The target is the regulatory protein RecX from Reinekea, possibly a single domain of it.

Target sequence: MSIWNAALGLLARREYSQHELKSKLSGKFPDSGEEIEQVLARLIDQGLQSDERYVDMWLNSQIEKGRGPVRITYDARQKGIAHLMESAMQAKNIDWFELAAACLQRKFSAVADQKEKARAYRFLSYRGFNPDMIRYAVEQLSTSDSSSFH

Starting nanobody, numbered sequentially rather than by an antibody scheme: DVQLVESGGGLVQPGGSLRLSCAYSGSISGSYFMDWYRQAPGKERELVAGILIFDGFDADSTNYADSVKGRFTISRDSAKNTVYLQMNSLKPEDTAVYYCNALVYKGNTFYDYWGQGTQVTVSS

Folding the sequences together gives this model.
């Protein structure tokens, strides 16, 4: 199987970053570095590989999973796209505070005591929201609970 | 401004142990990762271990490269602003310069800080 056909097979299944695609091709075709670089350049030139499309797809997936900016940026290092994250996030105009609040509301019906507050903080921390976003989310849920009465 | 200073490197025989320290100074608040990376001569810098830190909580999550799982342990002492890498059962393949890294999110901006590195040499 040629390097070109192997790359097309991967890209037919999903978007890949240039970094990830290079890593997979290098593993499959050792000692072919120059040919792999030529294939990658051709794929990019023809629009068959795009880090911009990969970043857009991947970032949308992370937001749908309810992940915060700290976790997303950390994981982006493994994908070779960390250098693109700040501008990609700005371009999507993501309201991280509202995303944190929405994620919390889906998991917690109320945050009535210190144990529930600690669980909410731990939940959103793990998802990669920062403390300001978490405080906002907890405050929004507490306000909604008050108006809902019990 | 955040500064990172590694210490604890040195020469050790195969099977030995070392503990690396990364002391950080400056004001870090919010959410951040503290990682250890290493770079052997002629190789790319690679992640060794990482720990996610949030103000007001102990770390919930650590991760390790497959090559060091079960041998290395990352930990922290928040009172001393220090992250540790305990390295046990050292092998010649662990020889590298070890770097401390902090990825900090504050003011809607990501800040990436690196230490100067500490040499670890595993040799008979």
């Amino acid at each position: 199987m040629s390097i070109w056909n192997a790359a097309l097979g991967l890209l037919a299944r999903r978007e890949y970053s240039q970094h990830e695609l290079k890593s997979k091709l290098s593993g499959k075709f050792p000692d072919s570095g120059e040919e792999i670089e030529q294939v990658l350049a051709r794929l990019i030139d023809q629009g068959l590989q795009s880090d911009e499309r990969y970043v857009d797809m991947w970032l949308n997936s992370q937001i749908e999973k309810g992940r915060g900016p700290v976790r997303i940026t950390y994981d982006a290092r493994q994908k070779g796209i960390a250098h693109l994250m700040e501008s990609a996030m700005q371009a999507k105009n993501i309201d991280w505070f509202e995303l944190a609040a929405a994620c919390l509301q889906r998991k917690f019906s109320a945050v009535a005591d210190q144990k529930e507050k600690a669980r909410a903080y731990r939940f959103l921390s793990y998802r990669g929201f920062n403390p300001d976003m978490i405080r906002y989310a907890v405050e929004q849920l507490s306000t909604s609970d008050s108006s809902s009465f019990h | 401004d955040v500064q990172l200073v590694e210490s604890g490197g040195g020469l050790v025989q195969p099977g030995g142990s070392l503990r690396l320290s990364c002391a950080y100074s400056g004001s870090i608040s919010g959410s951040y990762f503290m990682d250890w990376y290493r770079q052997a001569p002629g190789k790319e810098r690679e992640l060794v271990a990482g720990i996610l830190i949030f103000d007001g909580f102990d770390a919930d999550s650590t991760n390790y490269a497959d090559s060091v799982k079960g041998r290395f342990t990352i930990s922290r002492d928040s009172a001393k602003n220090t992250v540790y890498l305990q390295m046990n059962s050292l092998k010649p393949e662990d020889t590298a310069v070890y770097y401390c890294n902090a990825l900090v999110y504050k003011g809607n901006t990501f800040y990436d800080y690196w230490g100067q590195g500490t040499q670890v040499t595993v040799s008979s």

All structures and outcomes below are computed predictions, and none has been tested by experiment.

The first round introduces F33Y+T109R, in the binder's CDR1 and CDR3. The starting design cannot be placed reliably on the target, so neither original residue has contacts to report. The pair merits attention because it is predicted to improve binding. Y33 rests against the target's V70 and Y74, while R109 forms a salt bridge with the target's E86. An added hydroxyl and a long cationic side chain may help define the pose, though their contributions cannot be separated. This variant becomes the running best.

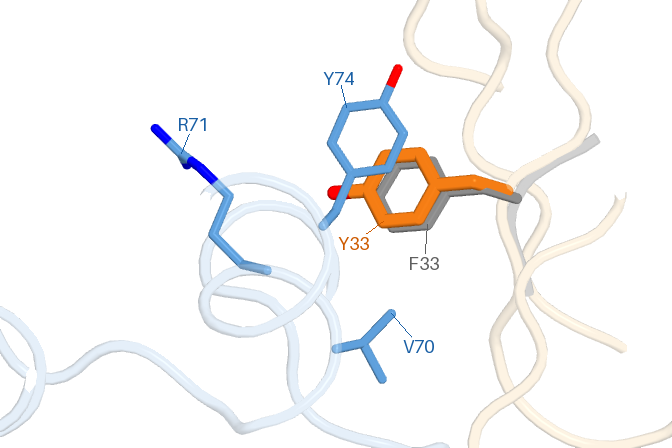
F33Y near the target's V70, R71 and Y74, with the old side chain in gray, the new one in orange and target residues in blue. These views use one predicted model apiece and draw its polar contacts as dashes; the text goes by what most predictions agree on, which may be fewer bonds.

Round two applies Y32S+F57A. Y32, in CDR1, has no persistent partner, whereas F57, in CDR2, lies against the target's Y121 and R122. The computed verdict is a gain, and both mutations are kept. Neither smaller residue holds a contact, but the binder's S31 now hydrogen-bonds to the backbone of target F129, and its L52 meets target Y126. Shedding aromatic bulk may let the loops settle more favorably.

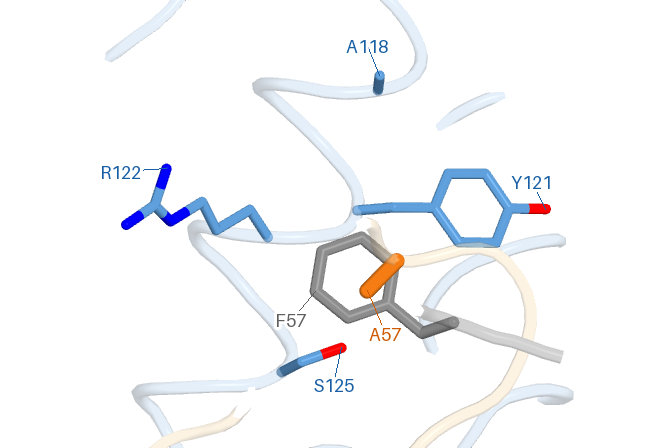
F57A beside the target's Y121, R122 and S125.

Round three tests D35W+L103Y. D35, in CDR1, touches and hydrogen-bonds to the target's Y74, and L103, in CDR3, sits against its T73, Y74 and R77. The key prediction is that the pair greatly weakens the interaction, so it is discarded. W35 contacts Y74 and R77 without the hydrogen bond, Y103 retains only T73 and R77, and the binder's L52 and S61 leave target Y126. Two large rings probably crowd this face of the target helix.

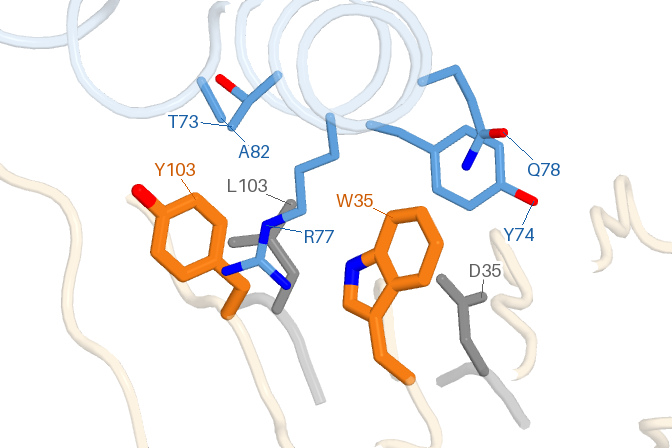
D35W+L103Y with the target's T73, Y74, R77 and Q78.

In round four, Y33L+L52F replaces the tyrosine lying on the target's V70 and Y74 and the CDR2 leucine touching its Y126. Predicted binding strength seems far lower than for the running best, which is retained. The variant has no dependable pose, and thus no contacts to interpret. Both positions remain hydrophobic, which suggests that shape, or the tyrosine hydroxyl, matters beyond nonpolar character.

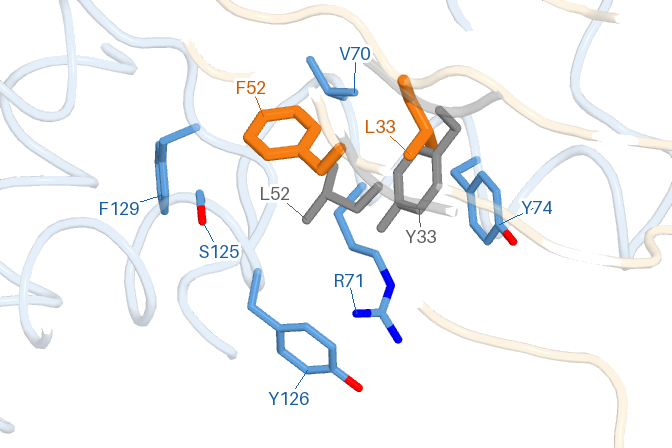
Y33L+L52F amid the target's V70, Y74 and Y126.

Round five combines D35F+Y105F. D35 supplies its hydrogen bond to the target's Y74, while Y105, in CDR3, covers the target's P69, V70 and M133. The modelled interface is plausibly much less stable, and the pair is dropped. F35 lies against Y74 and R77. F105 keeps P69 and M133, trades V70 for W96, and makes a backbone hydrogen bond to target N130. These new contacts evidently do not compensate, perhaps for the lost carboxylate or the lost hydroxyl.

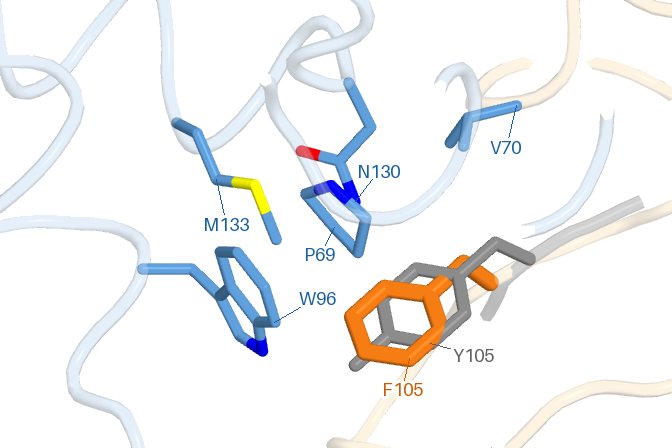
Y105F with the target's P69, V70, W96, N130 and M133.

Round six alters CDR3 through R109K+F110H. R109 is paired with the target's E86, and F110 nestles against its P69, T73 and M89. The combination is of interest because it is expected to impair binding, and it is not adopted. K109 only grazes E86, and H110 keeps T73 alone. Lysine may lack the reach and geometry of arginine here, while the smaller, more polar histidine probably suits proline and methionine less well.

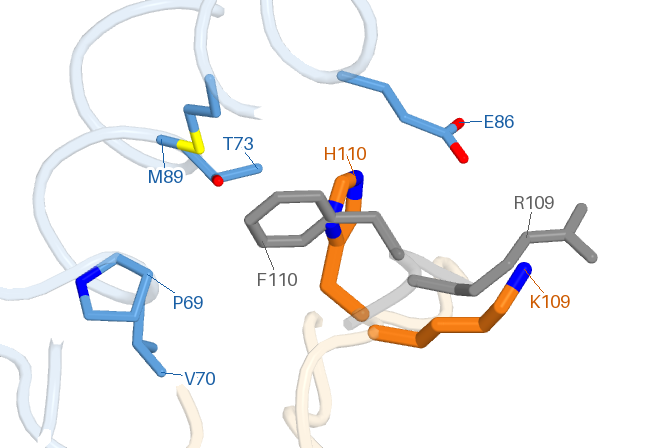
R109K+F110H facing the target's P69, T73, E86 and M89.

Round seven brings D55A+L103N. D55, in CDR2, only brushes the target's Y121, whereas L103 contacts its T73, Y74 and R77. The predicted verdict is a gain, making this the running best. The pose shifts, with A55 meeting target Y126 and N103 holding no lasting contact. The binder's Y33 leaves V70 for T73 and R77, its G50 backbone hydrogen-bonds to Y74, and its D35 lets go of Y74. Removing the leucine may make room for this arrangement, although the loss of charge at position 55 could also contribute.

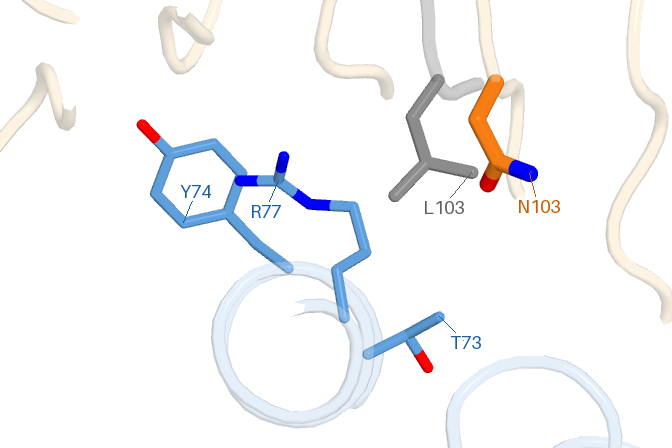
L103N next to the target's T73, Y74 and R77.

Round eight makes G30S+S31I+K106R. In CDR1, G30 skims the target's P131 and S31 touches its N130, while K106 in CDR3 has no regular partner. What matters is that the trio is predicted to strengthen the interaction, and it is carried forward. None of the new residues holds a contact, so the interface offers no direct explanation. Elsewhere, the binder's S32 reaches target V70, its I51 backbone bonds to Y74, and its N63 meets Q78, while hydrogen bonds from N63 to Y74 and from Y105 to target W96 disappear.

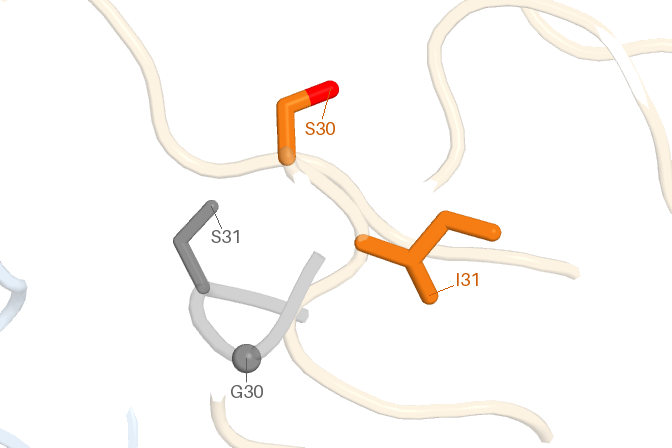
G30S+S31I, with the earlier binder laid onto the new pose and no target residue near enough to draw.

In round nine, G50Y+I51V changes two CDR2 residues whose backbones hydrogen-bond to the target's Y74. Computed binding strength appears far below that of the running best, which stands. Y50 presses against Y74 and R77, V51 has no stable contact, and both backbone bonds are gone. The binder's D35 and N63 also lose contacts with R77. A likely reading is that glycine leaves space for Y74 to approach the main chain, and a ring obstructs it.

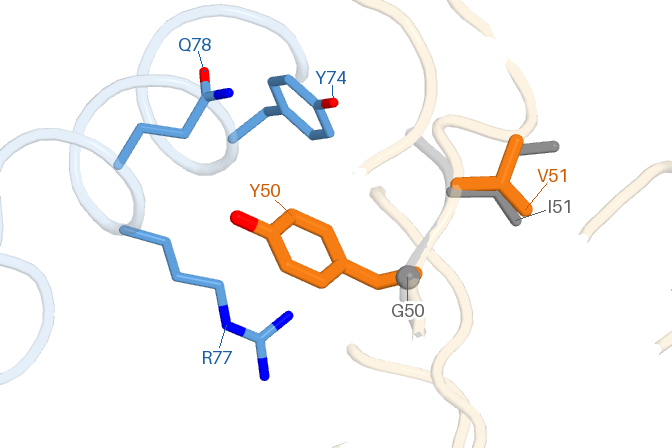
G50Y+I51V by the target's Y74, R77 and Q78, with the earlier binder laid onto the new pose.

Round ten examines F54L+N108S. F54, in CDR2, rests on the target's V70 and S125, and N108, in CDR3, lightly touches its E86, Q90 and W96. The predicted interface is plausibly about as stable as before, and the running best is unchanged. L54 contacts target Y126 instead, the binder's A55 gains a backbone hydrogen bond to S125, and S108 remains marginal. These positions appear to tolerate some change, perhaps because one contact can stand in for another.

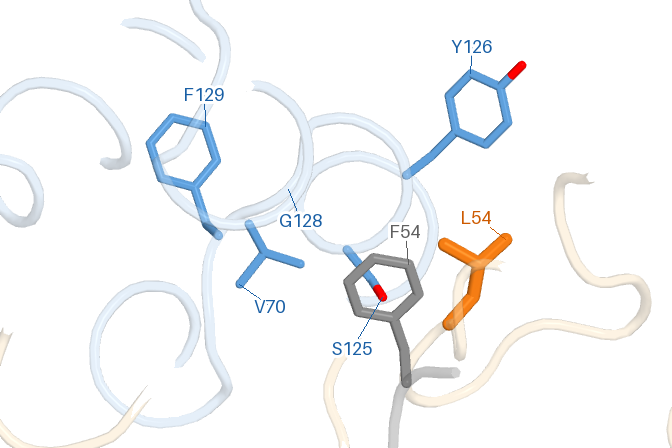
F54L near the target's V70, S125 and Y126.

Round eleven introduces Y33S+A55S. Y33 spans the target's Y74 and R77, while A55 scarcely reaches its S125. The pair is notable because it is predicted to impair binding severely, and it is set aside. S33 retains only Y74, and the binder's D35 and N63 lose contacts with R77. S55 makes a backbone hydrogen bond to S125, and the binder's D58 forms a salt bridge with target R122. Such peripheral additions seemingly cannot offset a loosened hold on Y74 and R77.

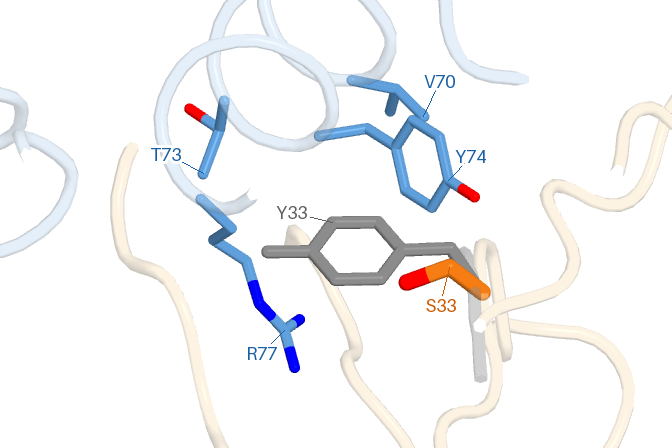
Y33S with the target's V70, Y74 and R77.

Round twelve tests L52H+Y105R. L52 now lies against the target's R71 and Y74, and Y105 against its P69, V70 and M133. The computed verdict is a large loss, so neither is kept. No reliable pose emerges. Both mutations put polar or charged groups where there was close packing, and arginine seems especially ill suited to a nonpolar patch, though either could be responsible.

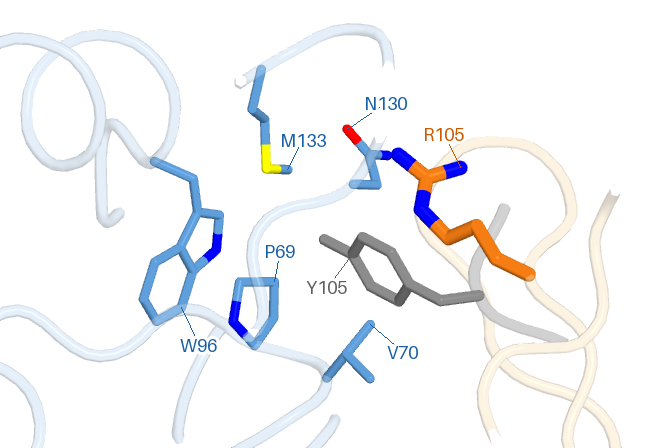
Y105R near the target's P69, V70 and M133, with the variant laid onto the earlier design's pose.

Round thirteen applies D35E+L52A+Y105R. D35 by now forms a salt bridge with the target's R77, while L52 and Y105 hold the contacts just described. The central prediction is a much weaker interaction, and the running best stays. Again the binder cannot be placed with confidence. Glutamate preserves the charge but lengthens the side chain, and alanine removes most of the leucine's packing surface. Y105R is common to this round and the previous one, which implicates it without isolating it.

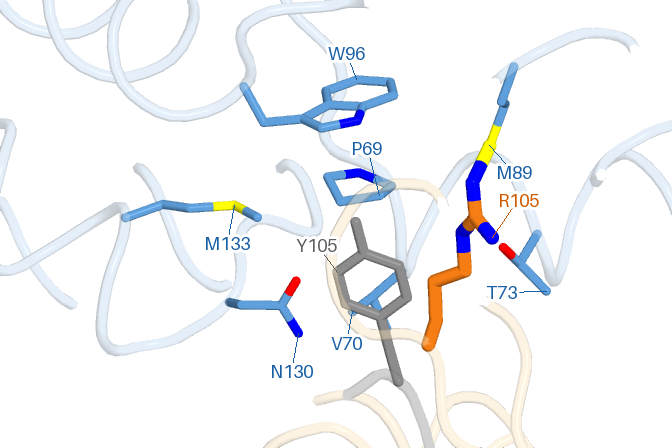
Y105R among the target's P69, V70, W96 and M133.

In round fourteen, S32A+A57G trims a serine touching the target's V70 and an alanine with no steady partner. Expected binding strength seems level with the running best, and the mutations are not taken up. A32 still touches V70, G57 remains free, and the binder's Y33 adds target T73. The serine hydroxyl and alanine methyl thus appear to contribute little.

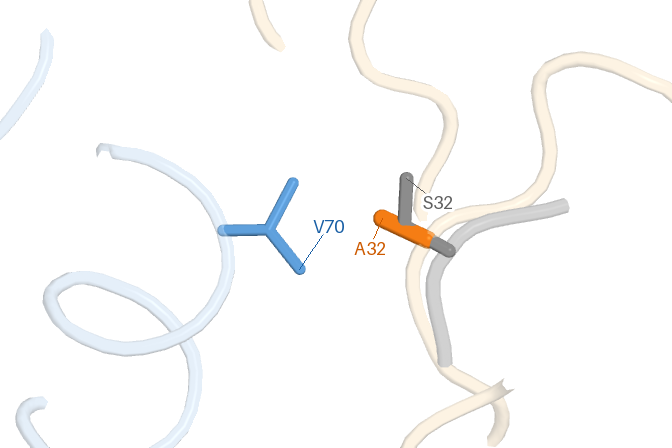
S32A beside the target's V70.

Round fifteen pairs Y33I+G50P, replacing the ring on the target's Y74 and R77 and the glycine whose backbone bonds to Y74. The modelled interface is plausibly far less stable, and the variant is dropped. I33 touches V70, Y74 and R77, and P50 touches Y74 and R77, but the backbone bonds from binder positions 50 and 51 vanish. Proline restricts the main chain and, like tyrosine earlier, fills space that glycine leaves open. The missing ring at position 33 may add to the cost.

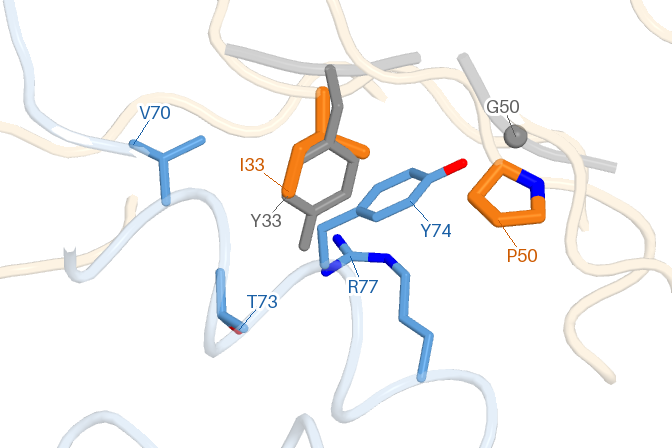
Y33I+G50P against the target's V70, Y74 and R77.

Round sixteen makes Y33R+D35S+F110L. Y33 lies on the target's Y74 and R77, and D35 pairs with R77. F110 covers the target's P69, T73 and M89 and hydrogen-bonds through its backbone to E86. The set is instructive because it is predicted to impair binding greatly, and it is not retained. No trustworthy pose remains. Adding a positive charge near R77 while removing its acidic partner is probably unfavorable, and leucine may fill the phenylalanine's site less completely.

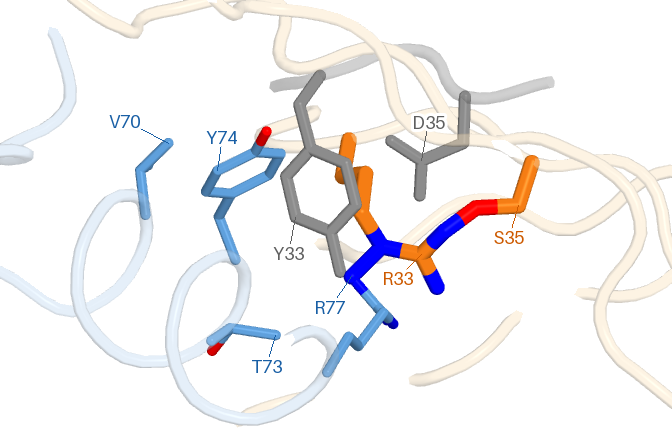
Y33R+D35S around the target's Y74 and R77.

The best design overall is that of round eight, carrying G30S+S31I+Y32S+F33Y+D55A+F57A+L103N+K106R+T109R. It has a confidently modelled interface and is predicted to bind far better than the starting nanobody.

Final sequence: DVQLVESGGGLVQPGGSLRLSCAYSGSISSISYMDWYRQAPGKERELVAGILIFAGADADSTNYADSVKGRFTISRDSAKNTVYLQMNSLKPEDTAVYYCNANVYRGNRFYDYWGQGTQVTVSS

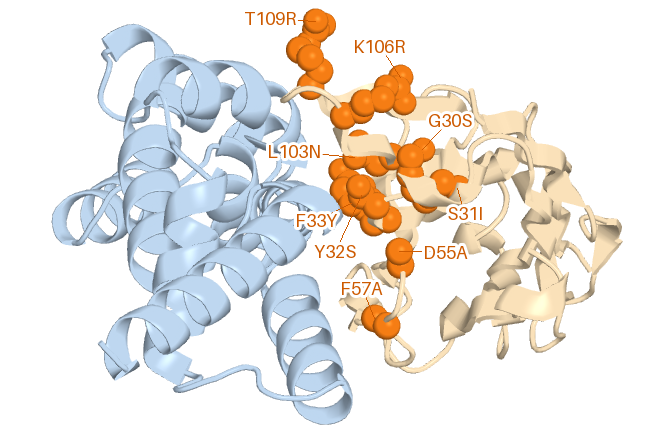
The final complex, with the target in pale blue, the binder in pale orange and side chains that differ from the start as orange spheres.

The predictions favor a binder organized around the target's helical Y74 and R77, although no mutation was tested alone and each preference is therefore an inference. That site suits a tyrosine at binder position 33, an aspartate at 35 to pair with R77, and a leucine at 52 against R71 and Y74. Glycine at 50 appears to let the backbones of G50 and I51 bond to Y74. The binder's framework residues L47, S61, N63 and Y64 complete the contacts with target Y74, R77 and Q78.

In CDR3, the predictions favor aromatic rings at 105 and 110, tyrosine and phenylalanine respectively, over the target's P69, V70, T73, M89 and M133, with arginine at 109 to reach E86. Binder positions 32, 54, 57 and 108 tolerate modest changes, and asparagine is preferred to bulkier residues at 103. The changes to avoid are those that crowd positions 35 or 50, remove the ring at 33, place charge on the nonpolar patch, or give up the hold on Y74 and R77 for contacts at the periphery.